The starting design is an antibody Fv, a heavy chain variable domain (HC) paired with a light chain variable domain (LC), set against a DUF2835 domain-containing protein from Halomonas. Everything here, structures and outcomes alike, is computed; nothing has been measured, and whether any of these designs really binds is unknown. Residues are numbered sequentially along each chain as shown.

Target: MHSIDVILHLSVTECLAYYEGRYDNVRARSVDGRWVVFPAHAVQRVVGHEGVHGVFRITFTDQGRFHHIVPLNRY

Starting design: VH: QVQLTESGPGLVAPSQSLSITCTVSGFSLTSNFDHWVRQPPGKGLEWLVVIRKNRPNGYNSALKSRLSISKDNSKSQVFLKMNSLQTDDTAMYYCARTASMAYWGQGTTLTVSS VL: DIELTQSPATLSVTPGDSVSLSCRASQSVRIFLHWYQQKSHESPRLLIKYASMSVSGIPSRFSGSGSGTDFTLSINSVETEDFGMYFCQQGYDPPPTFGGGTKLEIK

Structure prediction before any mutation:
């Protein structure tokens, strides 16, 4: 298991486009400044009525598959 | 405008197999979600199966061993197969389209009877 | 599987009344909860998607609210054409599941 912290700012409309299959992957900036690509279905785990905003920790299996996403405290 | 139309055998004996076709007509849409849903007479809705673009099919866990779904985009058709039919498989069978099931067919009745 | 519990099972009202129908999920479905109407001998019709989003062609007297586990469909000033069955459905985790339905009937 390994993790990376990413910054997300997605409207609810953008989140629903991912859920409805328009795109398979999300591209986001990590806290340490790198680009990260992860499966679009991760977004549905954290979306609310205002979309997804803030810093999130994404964990991957040792094989590099998406495992888990959680919100981190906003600073 | 999009229309979905189910066609199937109507009456089938127990232990036989069901094959139903959903044909999409009118305005053709690219779909990422195609579902089958059934409704026994006088009862609620039971989701059966989904075929999704670039993802594994999803199945009702209690029925998975008896269900298959496939799709022919060139003919705008979605197919349901269900094996080992029993009388309690008697229901209206619907196809539905999109993640929020925004489009539904009129349904086709299956009666499983000797 | 995520279980959806709808209440009440039957709601008897007079046209012009305002009503609320409840759907409760056994675990969070976030906003991935949809509402359908089904009249006698008809296919289901999508009323509200993603808990609260309007659907083109649906009268504005229908509205939805909630997120997580508790959801409400509201009908402001019920009309005679509104009588029938109402179902919620979650699309959060496979398999998608439906609630057992609420029958809206004339008092």
């Amino acid at each position: 298991m390994h993790s990376i912290d990413v910054i997300l700012h997605l409207s609810v409309t953008e989140c629903l486009a991912y859920y409805e299959g328009r795109y398979d992957n999300v591209r986001a900036r990590s806290v340490d400044g790198r680009w990260v690509v992860f499966p679009a279905h991760a977004v549905q785990r954290v979306v609310g009525h205002e979309g997804v905003h803030g810093v999130f920790r994404i964990t991957f299996t040792d094989q590099g598959r998406f495992h888990h996403i959680v919100p981190l405290n906003r600073y | 405008q999009v229309q979905l139309t189910e066609s199937g055998p109507g009456l089938v004996a127990p232990s036989q197999s069901l094959s139903i076709t959903c044909t999409v007509s009118g305005f053709s849409l690219t779909s990422n979600f195609d579902h089958w849903v059934r409704q026994p007479p006088g009862k609620g809705l039971e989701w059966l199966v989904v075929i999704r673009k670039n993802r594994p099919n999803g199945y009702n866990s209690a029925l998975k061993s008896r269900l298959s779904i496939s799709k022919d985009n060139s003919k705008s058709q979605v197919f349901l197969k269900m094996n080992s039919l029993q009388t309690d498989d008697t229901a209206m069978y619907y196809c539905a389209r999109t993640a929020s099931m925004a489009y539904w067919g009129q349904g086709t009745t299956l009666t499983v009877s000797s | 599987d995520i279980e959806l519990t709808q209440s009440p099972a039957t709601l008897s009202v007079t046209p012009g009344d305002s009503v609320s129908l409840s759907c409760r999920a056994s675990q969070s479905v976030r906003i991935f909860l949809h509402w359908y109407q089904q009249k006698s001998h008809e296919s289901p019709r999508l009323l509200i998607k993603y808990a609260s989003m309007s659907v083109s062609g649906i009268p504005s007297r229908f509205s939805g609210s909630g997120s997580g586990t508790d959801f409400t469909l509201s009908i402001n000033s019920v009309e005679t054409e509104d009588f029938g069955m109402y179902f919620c459905q979650q699309g959060y985790d496979p398999p998608p599941t439906f609630g057992g339905g609420t029958k809206l009937e004339i008092k």

The modelled site combines helical target residues (Val12, Leu16, Tyr19, Glu20, His41, Gln44, Arg45, Val46) with loop residues (Gly21, Asp24, Val47, Gly48, His49). The light chain covers most of it. In CDR-L1, LC Arg30 hydrogen-bonds to the backbone of target Val46 and Val47, LC Ile31 lies against Val47, Gly48 and His49, and LC Phe32 sits among Tyr19, Gln44 and Val47. In CDR-L2, LC Tyr50 contacts Leu16, Tyr19 and Glu20. In CDR-L3, LC Tyr92 covers Gln44 and Arg45 while LC Asp93 forms a salt bridge with Arg45. The heavy chain works the Tyr19 to Gly21 edge through HC Asn32, Phe33 and Ala99.

The first trial puts lysine in place of HC Ala99 and asparagine in place of LC Tyr92. By prediction, this variant probably binds much less strongly, so the starting design stands. Ala99, in CDR-H3, touches target Tyr19 and Glu20; Tyr92 lies over Gln44 and Arg45, its backbone hydrogen-bonded to Gln44. Neither replacement can be placed reliably. One plausible reason is that asparagine is too small and polar to replace the tyrosine ring.

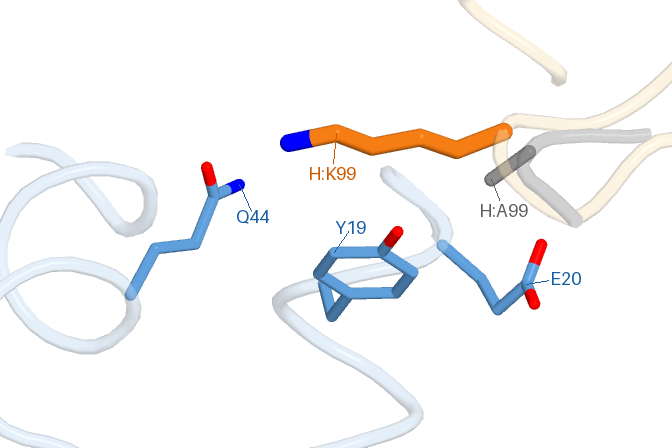
Lysine (orange) in place of HC Ala99 (gray), with target Tyr19, Glu20 and Gln44 in blue. The close-ups each come from a single predicted structure, whose polar contacts are dashed; the text follows the consensus of the predictions, so the two can differ.

The next trial makes two edits in CDR-L1: leucine in place of LC Ile31 and methionine in place of LC Phe32. With them, the binder is expected to bind far less tightly, and the starting design is kept. Ile31 covers target Val47, Gly48 and His49, and Phe32 covers Tyr19, Gln44 and Val47. Both new side chains are still nonpolar, yet the model finds no dependable position for either, and the contacts don't explain why.

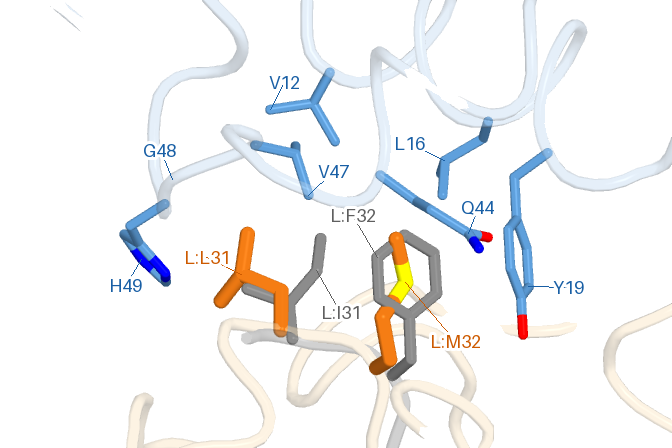
Leucine in place of LC Ile31 and methionine in place of LC Phe32, with target Val12, Leu16, Tyr19, Gln44, Val47, Gly48 and His49.

Trial three has tryptophan in place of HC Phe33, in CDR-H1, and phenylalanine in place of LC Tyr92. Once both are made, the binder is predicted to grip the target more tightly than the starting design does, and this becomes the best design so far. Phe33 touches only target Glu20; Trp33 reaches Tyr19 as well and hydrogen-bonds to the backbone of Glu20. Phe92 keeps all of Tyr92's contacts. HC Asn32 loses its contacts with Glu20 and Gly21, while LC Phe32 gains Leu16. The larger tryptophan surface may well account for the gain, though the two edits are not separated.

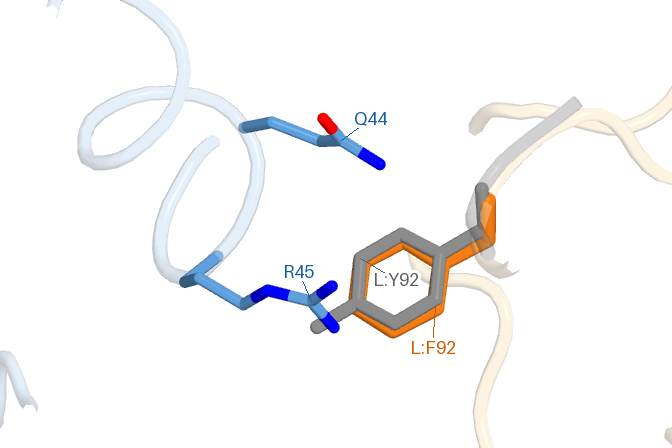
Phenylalanine in place of LC Tyr92, with target Gln44 and Arg45.

Trial four places valine in place of LC Phe32 and serine in place of LC Phe92. If these are made, binding is likely to be far poorer by prediction, and the edits are dropped. Phe32 now contacts target Leu16, Tyr19, Gln44 and Val47, and Phe92 covers Gln44 and Arg45. The variant has no trustworthy pose at either position. Both edits swap a large aromatic ring for a much smaller side chain, which probably leaves the surface poorly covered.

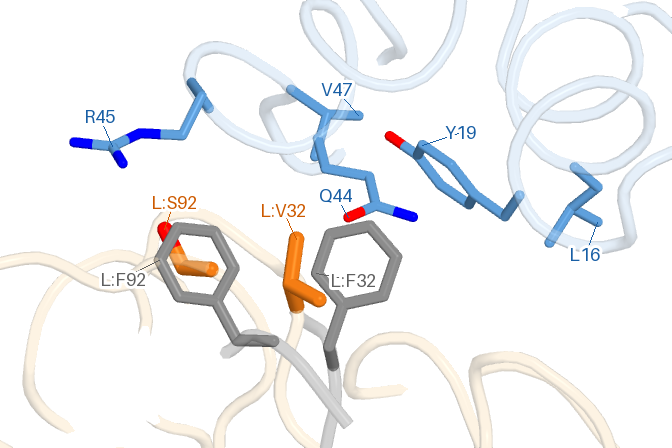
Valine in place of LC Phe32 and serine in place of LC Phe92, with target Leu16, Tyr19, Gln44, Arg45 and Val47.

Trial five combines alanine in place of LC Ile31 with glutamate in place of LC Phe92. As a variant of the best design so far, it is predicted to be a much weaker binder, and it goes no further. Ile31 loses most of its nonpolar bulk beside target Val47, Gly48 and His49. Glutamate might seem suited to Arg45, but the model cannot settle its position, nor that of Ala31. Perhaps a charge there does not make up for the lost ring.

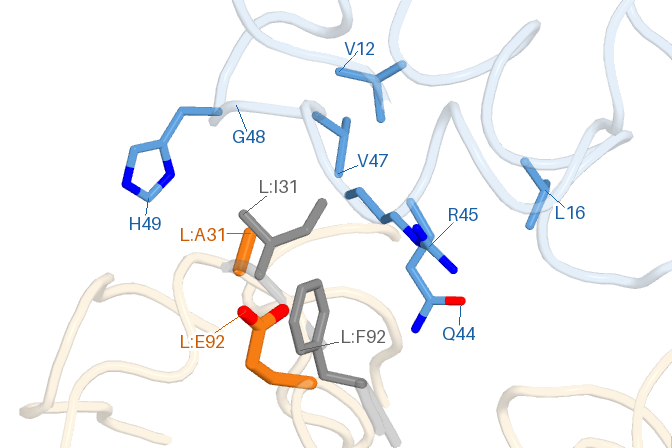
Alanine in place of LC Ile31 and glutamate in place of LC Phe92, with target Val12, Leu16, Gln44, Arg45, Val47, Gly48 and His49.

Trial six has tyrosine in place of HC Trp33 and serine in place of LC Pro94. Modeling suggests that, upon these edits, the binder loses affinity for the target, so Trp33 and Pro94 stay. Tyr33 still touches target Glu20, but it no longer covers Tyr19, hydrogen-bonding to that residue's backbone instead. Pro94, in CDR-L3, has no steady target contact before or after. HC Ala99 gains Tyr19, and LC Phe92 loses Gln44. The smaller ring at HC 33 is a reasonable suspect.

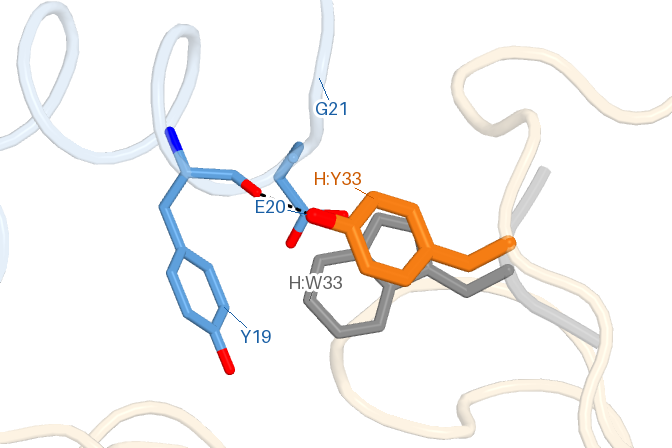
Tyrosine in place of HC Trp33, with target Tyr19, Glu20 and Gly21.

Trial seven puts methionine in place of HC Arg55 and tyrosine in place of HC Ala99. The variant is predicted to bind much less strongly, and the best design so far is unchanged. Arg55, in CDR-H2, hydrogen-bonds to the backbone of target Tyr19, while Ala99 makes only slight contact with Tyr19 and Glu20. Neither new side chain has a credible placement. Methionine lacks arginine's charge and hydrogen-bonding ability, and tyrosine is far bulkier than alanine; either could be at fault.

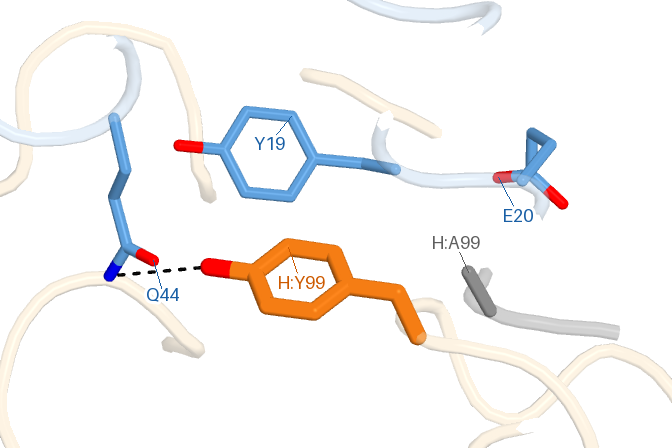
Tyrosine in place of HC Ala99, with target Tyr19, Glu20 and Gln44.

Trial eight makes leucine in place of LC Met53 and phenylalanine in place of LC Asp93. With these edits, the binder is expected to bind far less tightly, and they are set aside. Met53, in CDR-L2, lies against target Val12 and Leu16; Leu53 only grazes Leu16. Phe93 touches nothing steadily, so the salt bridge to Arg45 is gone. LC Arg30 also gives up its hydrogen bonds to Val46 and Val47 for one to the backbone of Arg45. New contacts from LC Tyr50 to Glu20 and LC Ser67 to His49 evidently don't compensate. Losing the negative charge opposite Arg45 is a likely cost.

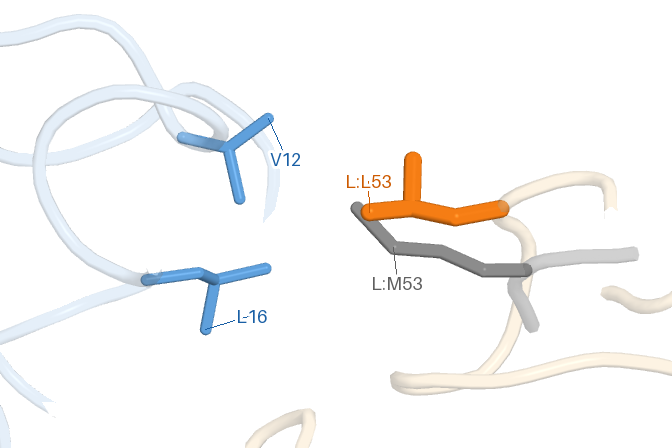
Leucine in place of LC Met53, with target Val12 and Leu16.

Trial nine has valine in place of HC Ser31 and tyrosine in place of LC Phe32. Once these are made, the binder is predicted to grip the target far more loosely than the best design so far does, and that design stands. Ser31, in CDR-H1, has no steady target contact. Phe32 is the busy residue, touching target Leu16, Tyr19, Gln44 and Val47. Neither replacement is confidently positioned. Tyrosine keeps the ring but adds a polar hydroxyl, perhaps unwelcome beside Leu16 and Val47.

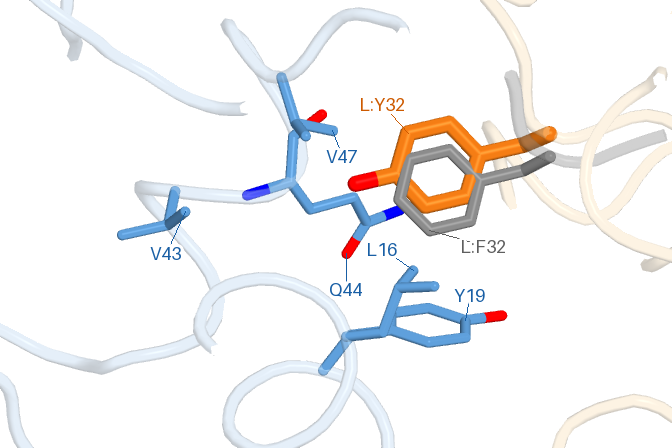
Tyrosine in place of LC Phe32, laid onto the earlier design's pose, with target Leu16, Tyr19, Val43, Gln44 and Val47.

Trial ten returns to valine in place of LC Phe32, now with glycine in place of LC Ser52. If both are made, binding is likely to be far poorer by prediction, and neither is kept. Ser52, in CDR-L2, only just reaches target His49, so its side chain has little to lose. The model again leaves both positions unresolved. Valine's smaller size at LC 32 is the likelier problem, though glycine could contribute.

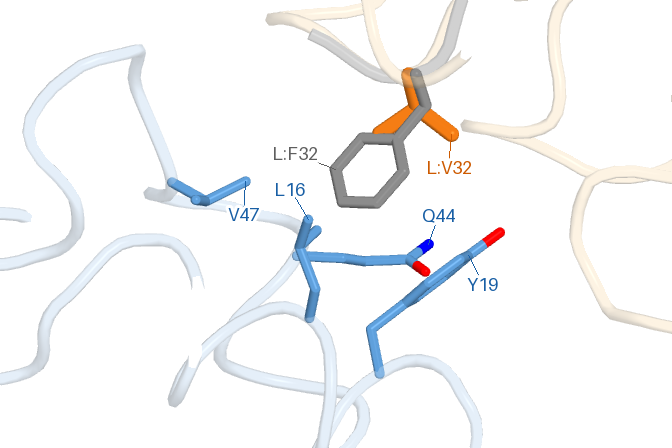
Valine in place of LC Phe32, with target Leu16, Tyr19, Gln44 and Val47.

Trial eleven pairs leucine in place of LC Phe32 with methionine in place of LC Phe92. As a variant of the best design so far, it is predicted to be about as effective a binder, and the existing best is retained. Leu32 keeps target Tyr19 and Gln44 but loses Leu16 and Val47. Met92 keeps every contact of Phe92. LC Arg30 gains contact with Arg45 and Val47, and LC Ser52 gains a hydrogen bond to His49. These gains may offset what the smaller leucine gives up.

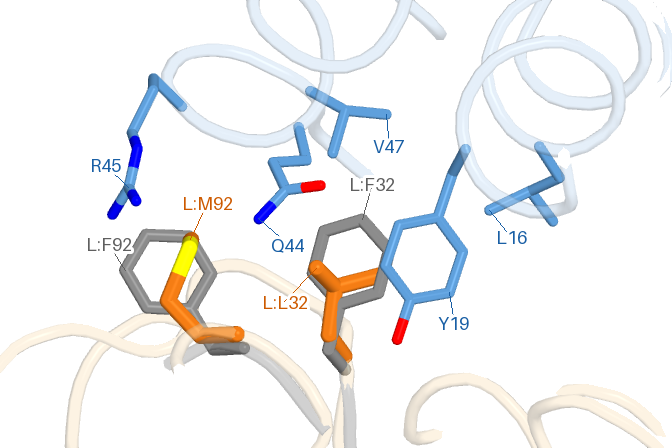
Leucine in place of LC Phe32 and methionine in place of LC Phe92, with target Leu16, Tyr19, Gln44, Arg45 and Val47.

Trial twelve has histidine in place of HC Lys53 and leucine in place of LC Ser52. Modeling suggests that, upon these edits, the binder gains affinity for the target, and this variant becomes the best design so far. HC 53, in CDR-H2, has no steady target contact with either residue. Leu52, by contrast, lies firmly against target His49, where Ser52 made only marginal contact, and LC Arg30 now touches Arg45. Leucine's larger nonpolar surface probably helps, but a share from histidine can't be excluded.

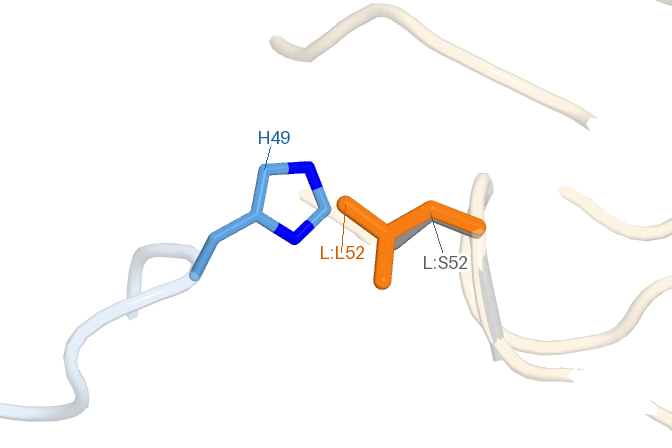
Leucine in place of LC Ser52, with target His49.

Trial thirteen puts isoleucine in place of LC Phe32 and asparagine in place of LC Gly91. The variant is predicted to bind less strongly than the best design so far, so both original residues remain. Ile32 holds on to target Tyr19 but loses Leu16, Gln44 and Val47. Asn91, in CDR-L3, keeps glycine's backbone hydrogen bond to Tyr19 and adds one from its side chain; LC Arg30 also picks up Val47. The lost coverage at LC 32 seems to outweigh these additions.

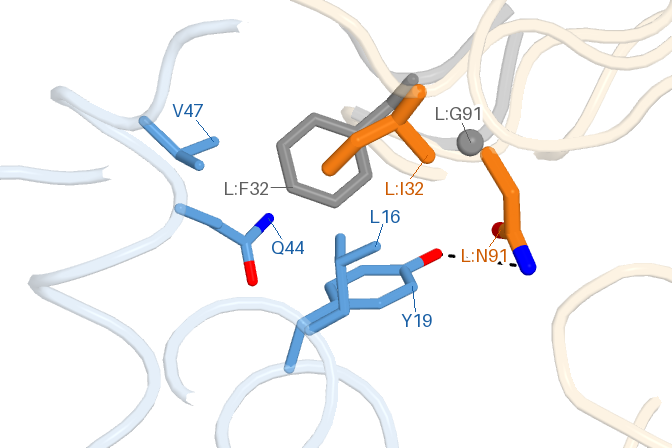
Isoleucine in place of LC Phe32 and asparagine in place of LC Gly91, with target Leu16, Tyr19, Gln44 and Val47.

Trial fourteen combines leucine in place of LC Phe32 with serine in place of LC Leu52. With this pair, the binder is expected to bind far less tightly, and it is not carried forward. Phe32 has its four target contacts to lose, and Leu52 its contact with His49. No reliable pose emerges for either replacement. Giving up nonpolar surface at two places may matter, but the contacts don't explain so large a drop, since Leu32 and Ser52 coexist in trial eleven at little predicted cost.

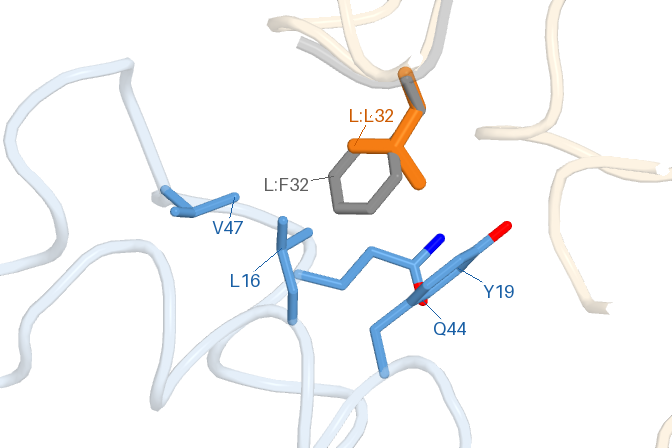
Leucine in place of LC Phe32, laid onto the earlier design's pose, with target Leu16, Tyr19, Gln44 and Val47.

Trial fifteen has asparagine in place of HC Ser100 and phenylalanine in place of LC Pro96. Once these are made, the binder is predicted to grip the target more tightly than the previous best does, and it becomes the best design so far. Asn100, in CDR-H3, makes just a glancing contact with target Glu20, and Phe96, in CDR-L3, makes none that lasts. The clearest change lies elsewhere: HC Asn54 gains a hydrogen bond to Asp24. That bond may help, but the contacts don't show how either edit brings it about.

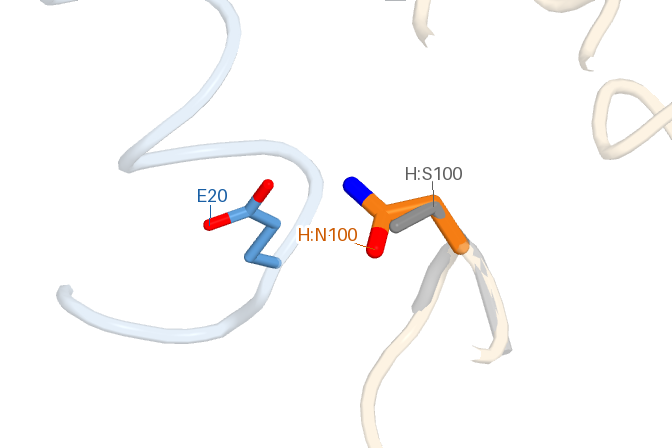
Asparagine in place of HC Ser100, with target Glu20.

Trial sixteen makes methionine in place of LC Tyr50 and phenylalanine in place of LC Gly91. If these are made, binding is likely to be far poorer by prediction, and the edits are rejected. Tyr50 touches target Leu16 and Tyr19 and hydrogen-bonds to Glu20; Met50 keeps only Leu16. Phe91 retains the backbone hydrogen bond to Tyr19 and even lies against that residue. Meanwhile HC Trp33 loses its packing against Glu20, LC Phe32 loses Leu16 and LC Met53 loses Val12. Methionine cannot replace tyrosine's hydrogen bond, a probable part of the loss.

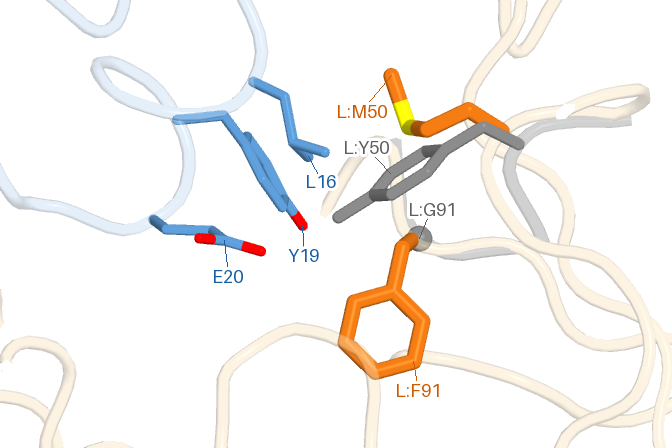
Methionine in place of LC Tyr50 and phenylalanine in place of LC Gly91, with target Leu16, Tyr19 and Glu20.

Trial seventeen puts aspartate in place of both LC Gly91 and LC Phe92. As a variant of the best design so far, it is predicted to be a much weaker binder, and the best is unchanged. Gly91 supplies a backbone hydrogen bond to target Tyr19, and Phe92 covers Gln44 and Arg45. Neither aspartate can be located with confidence. Two neighboring negative charges, with the ring gone, probably suit this spot poorly even with Arg45 nearby.

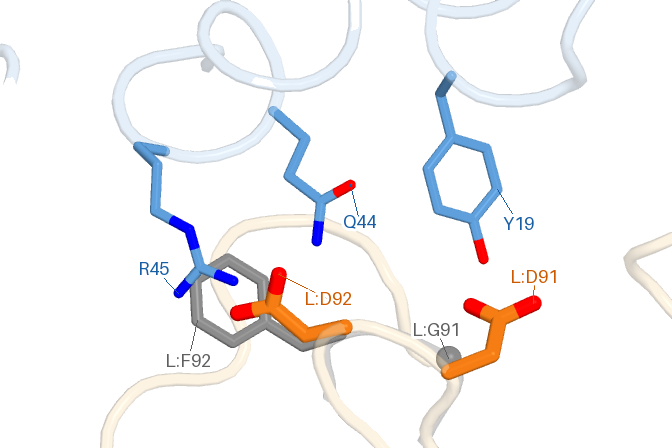
Aspartate in place of LC Gly91 and LC Phe92, laid onto the earlier design's pose, with target Tyr19, Gln44 and Arg45.

Trial eighteen has aspartate in place of LC Arg30 and phenylalanine in place of LC Leu52. Modeling suggests that, upon these edits, the binder loses much of its affinity for the target, so Arg30 and Leu52 stay. Asp30 merely brushes target Gln44, Arg45 and Val47, without arginine's hydrogen bonds to the backbone of Val46 and Val47. Phe52 still lies against His49, but LC Ile31 lets go of Val47 and Gly48. The shorter, oppositely charged side chain at LC 30 is the likelier culprit.

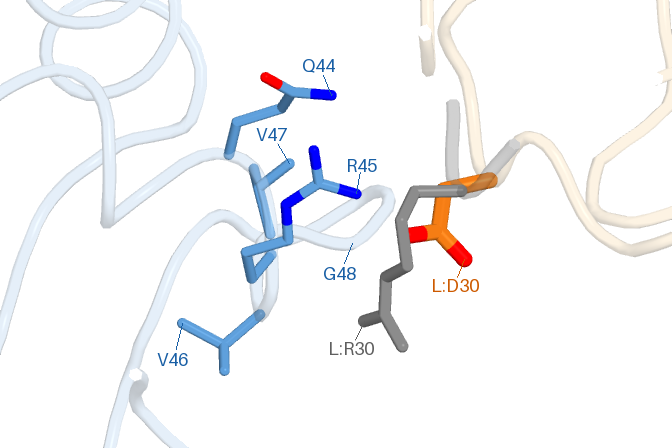
Aspartate in place of LC Arg30, with target Gln44, Arg45, Val46, Val47 and Gly48.

With the trials done, the overall best is the design from trial fifteen. It carries HC Trp33, His53 and Asn100 and LC Leu52, Phe92 and Phe96, and it is predicted to bind far better than the starting design, with a confidently modelled interface.

Final design: VH: QVQLTESGPGLVAPSQSLSITCTVSGFSLTSNWDHWVRQPPGKGLEWLVVIRHNRPNGYNSALKSRLSISKDNSKSQVFLKMNSLQTDDTAMYYCARTANMAYWGQGTTLTVSS VL: DIELTQSPATLSVTPGDSVSLSCRASQSVRIFLHWYQQKSHESPRLLIKYALMSVSGIPSRFSGSGSGTDFTLSINSVETEDFGMYFCQQGFDPPFTFGGGTKLEIK

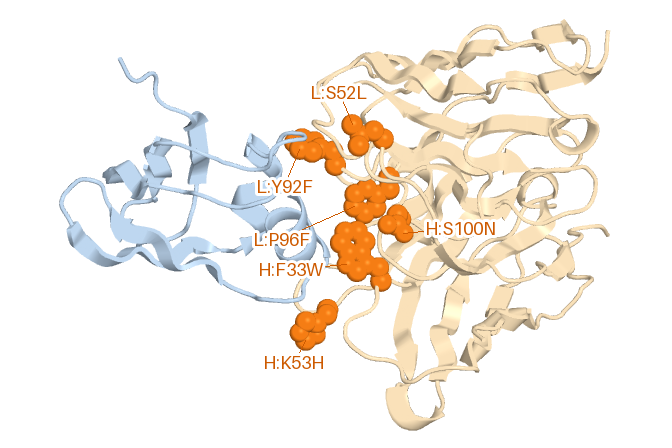
The whole final complex, with the target in pale blue, the binder in pale orange, and the side chains that differ from the start as orange spheres.

What this target wants, as far as the predictions go, is a light chain that covers the Leu16, Tyr19, Gln44 and Val47 surface with a large nonpolar side chain. Phenylalanine at LC 32 is favored; leucine holds up in one pairing and fails in another, and valine, isoleucine, methionine and tyrosine all appear in weaker variants. Over Gln44 and Arg45, LC 92 favors phenylalanine, with methionine apparently tolerable, while small polar or acidic residues are best avoided. The acid belongs next door: Asp93 pairs with Arg45. Arginine at LC 30, isoleucine at LC 31, tyrosine at LC 50 and methionine at LC 53 are also worth keeping, and leucine at LC 52 suits His49. On the heavy chain, tryptophan at HC 33 is favored against Tyr19 and Glu20, Asn54 offers a hydrogen bond to Asp24, and Arg55 is better not traded for methionine. Alanine at HC 99 is safer than lysine or tyrosine. Because every trial changes two residues at once, each of these preferences is an inference about a position, not a proven effect of one side chain.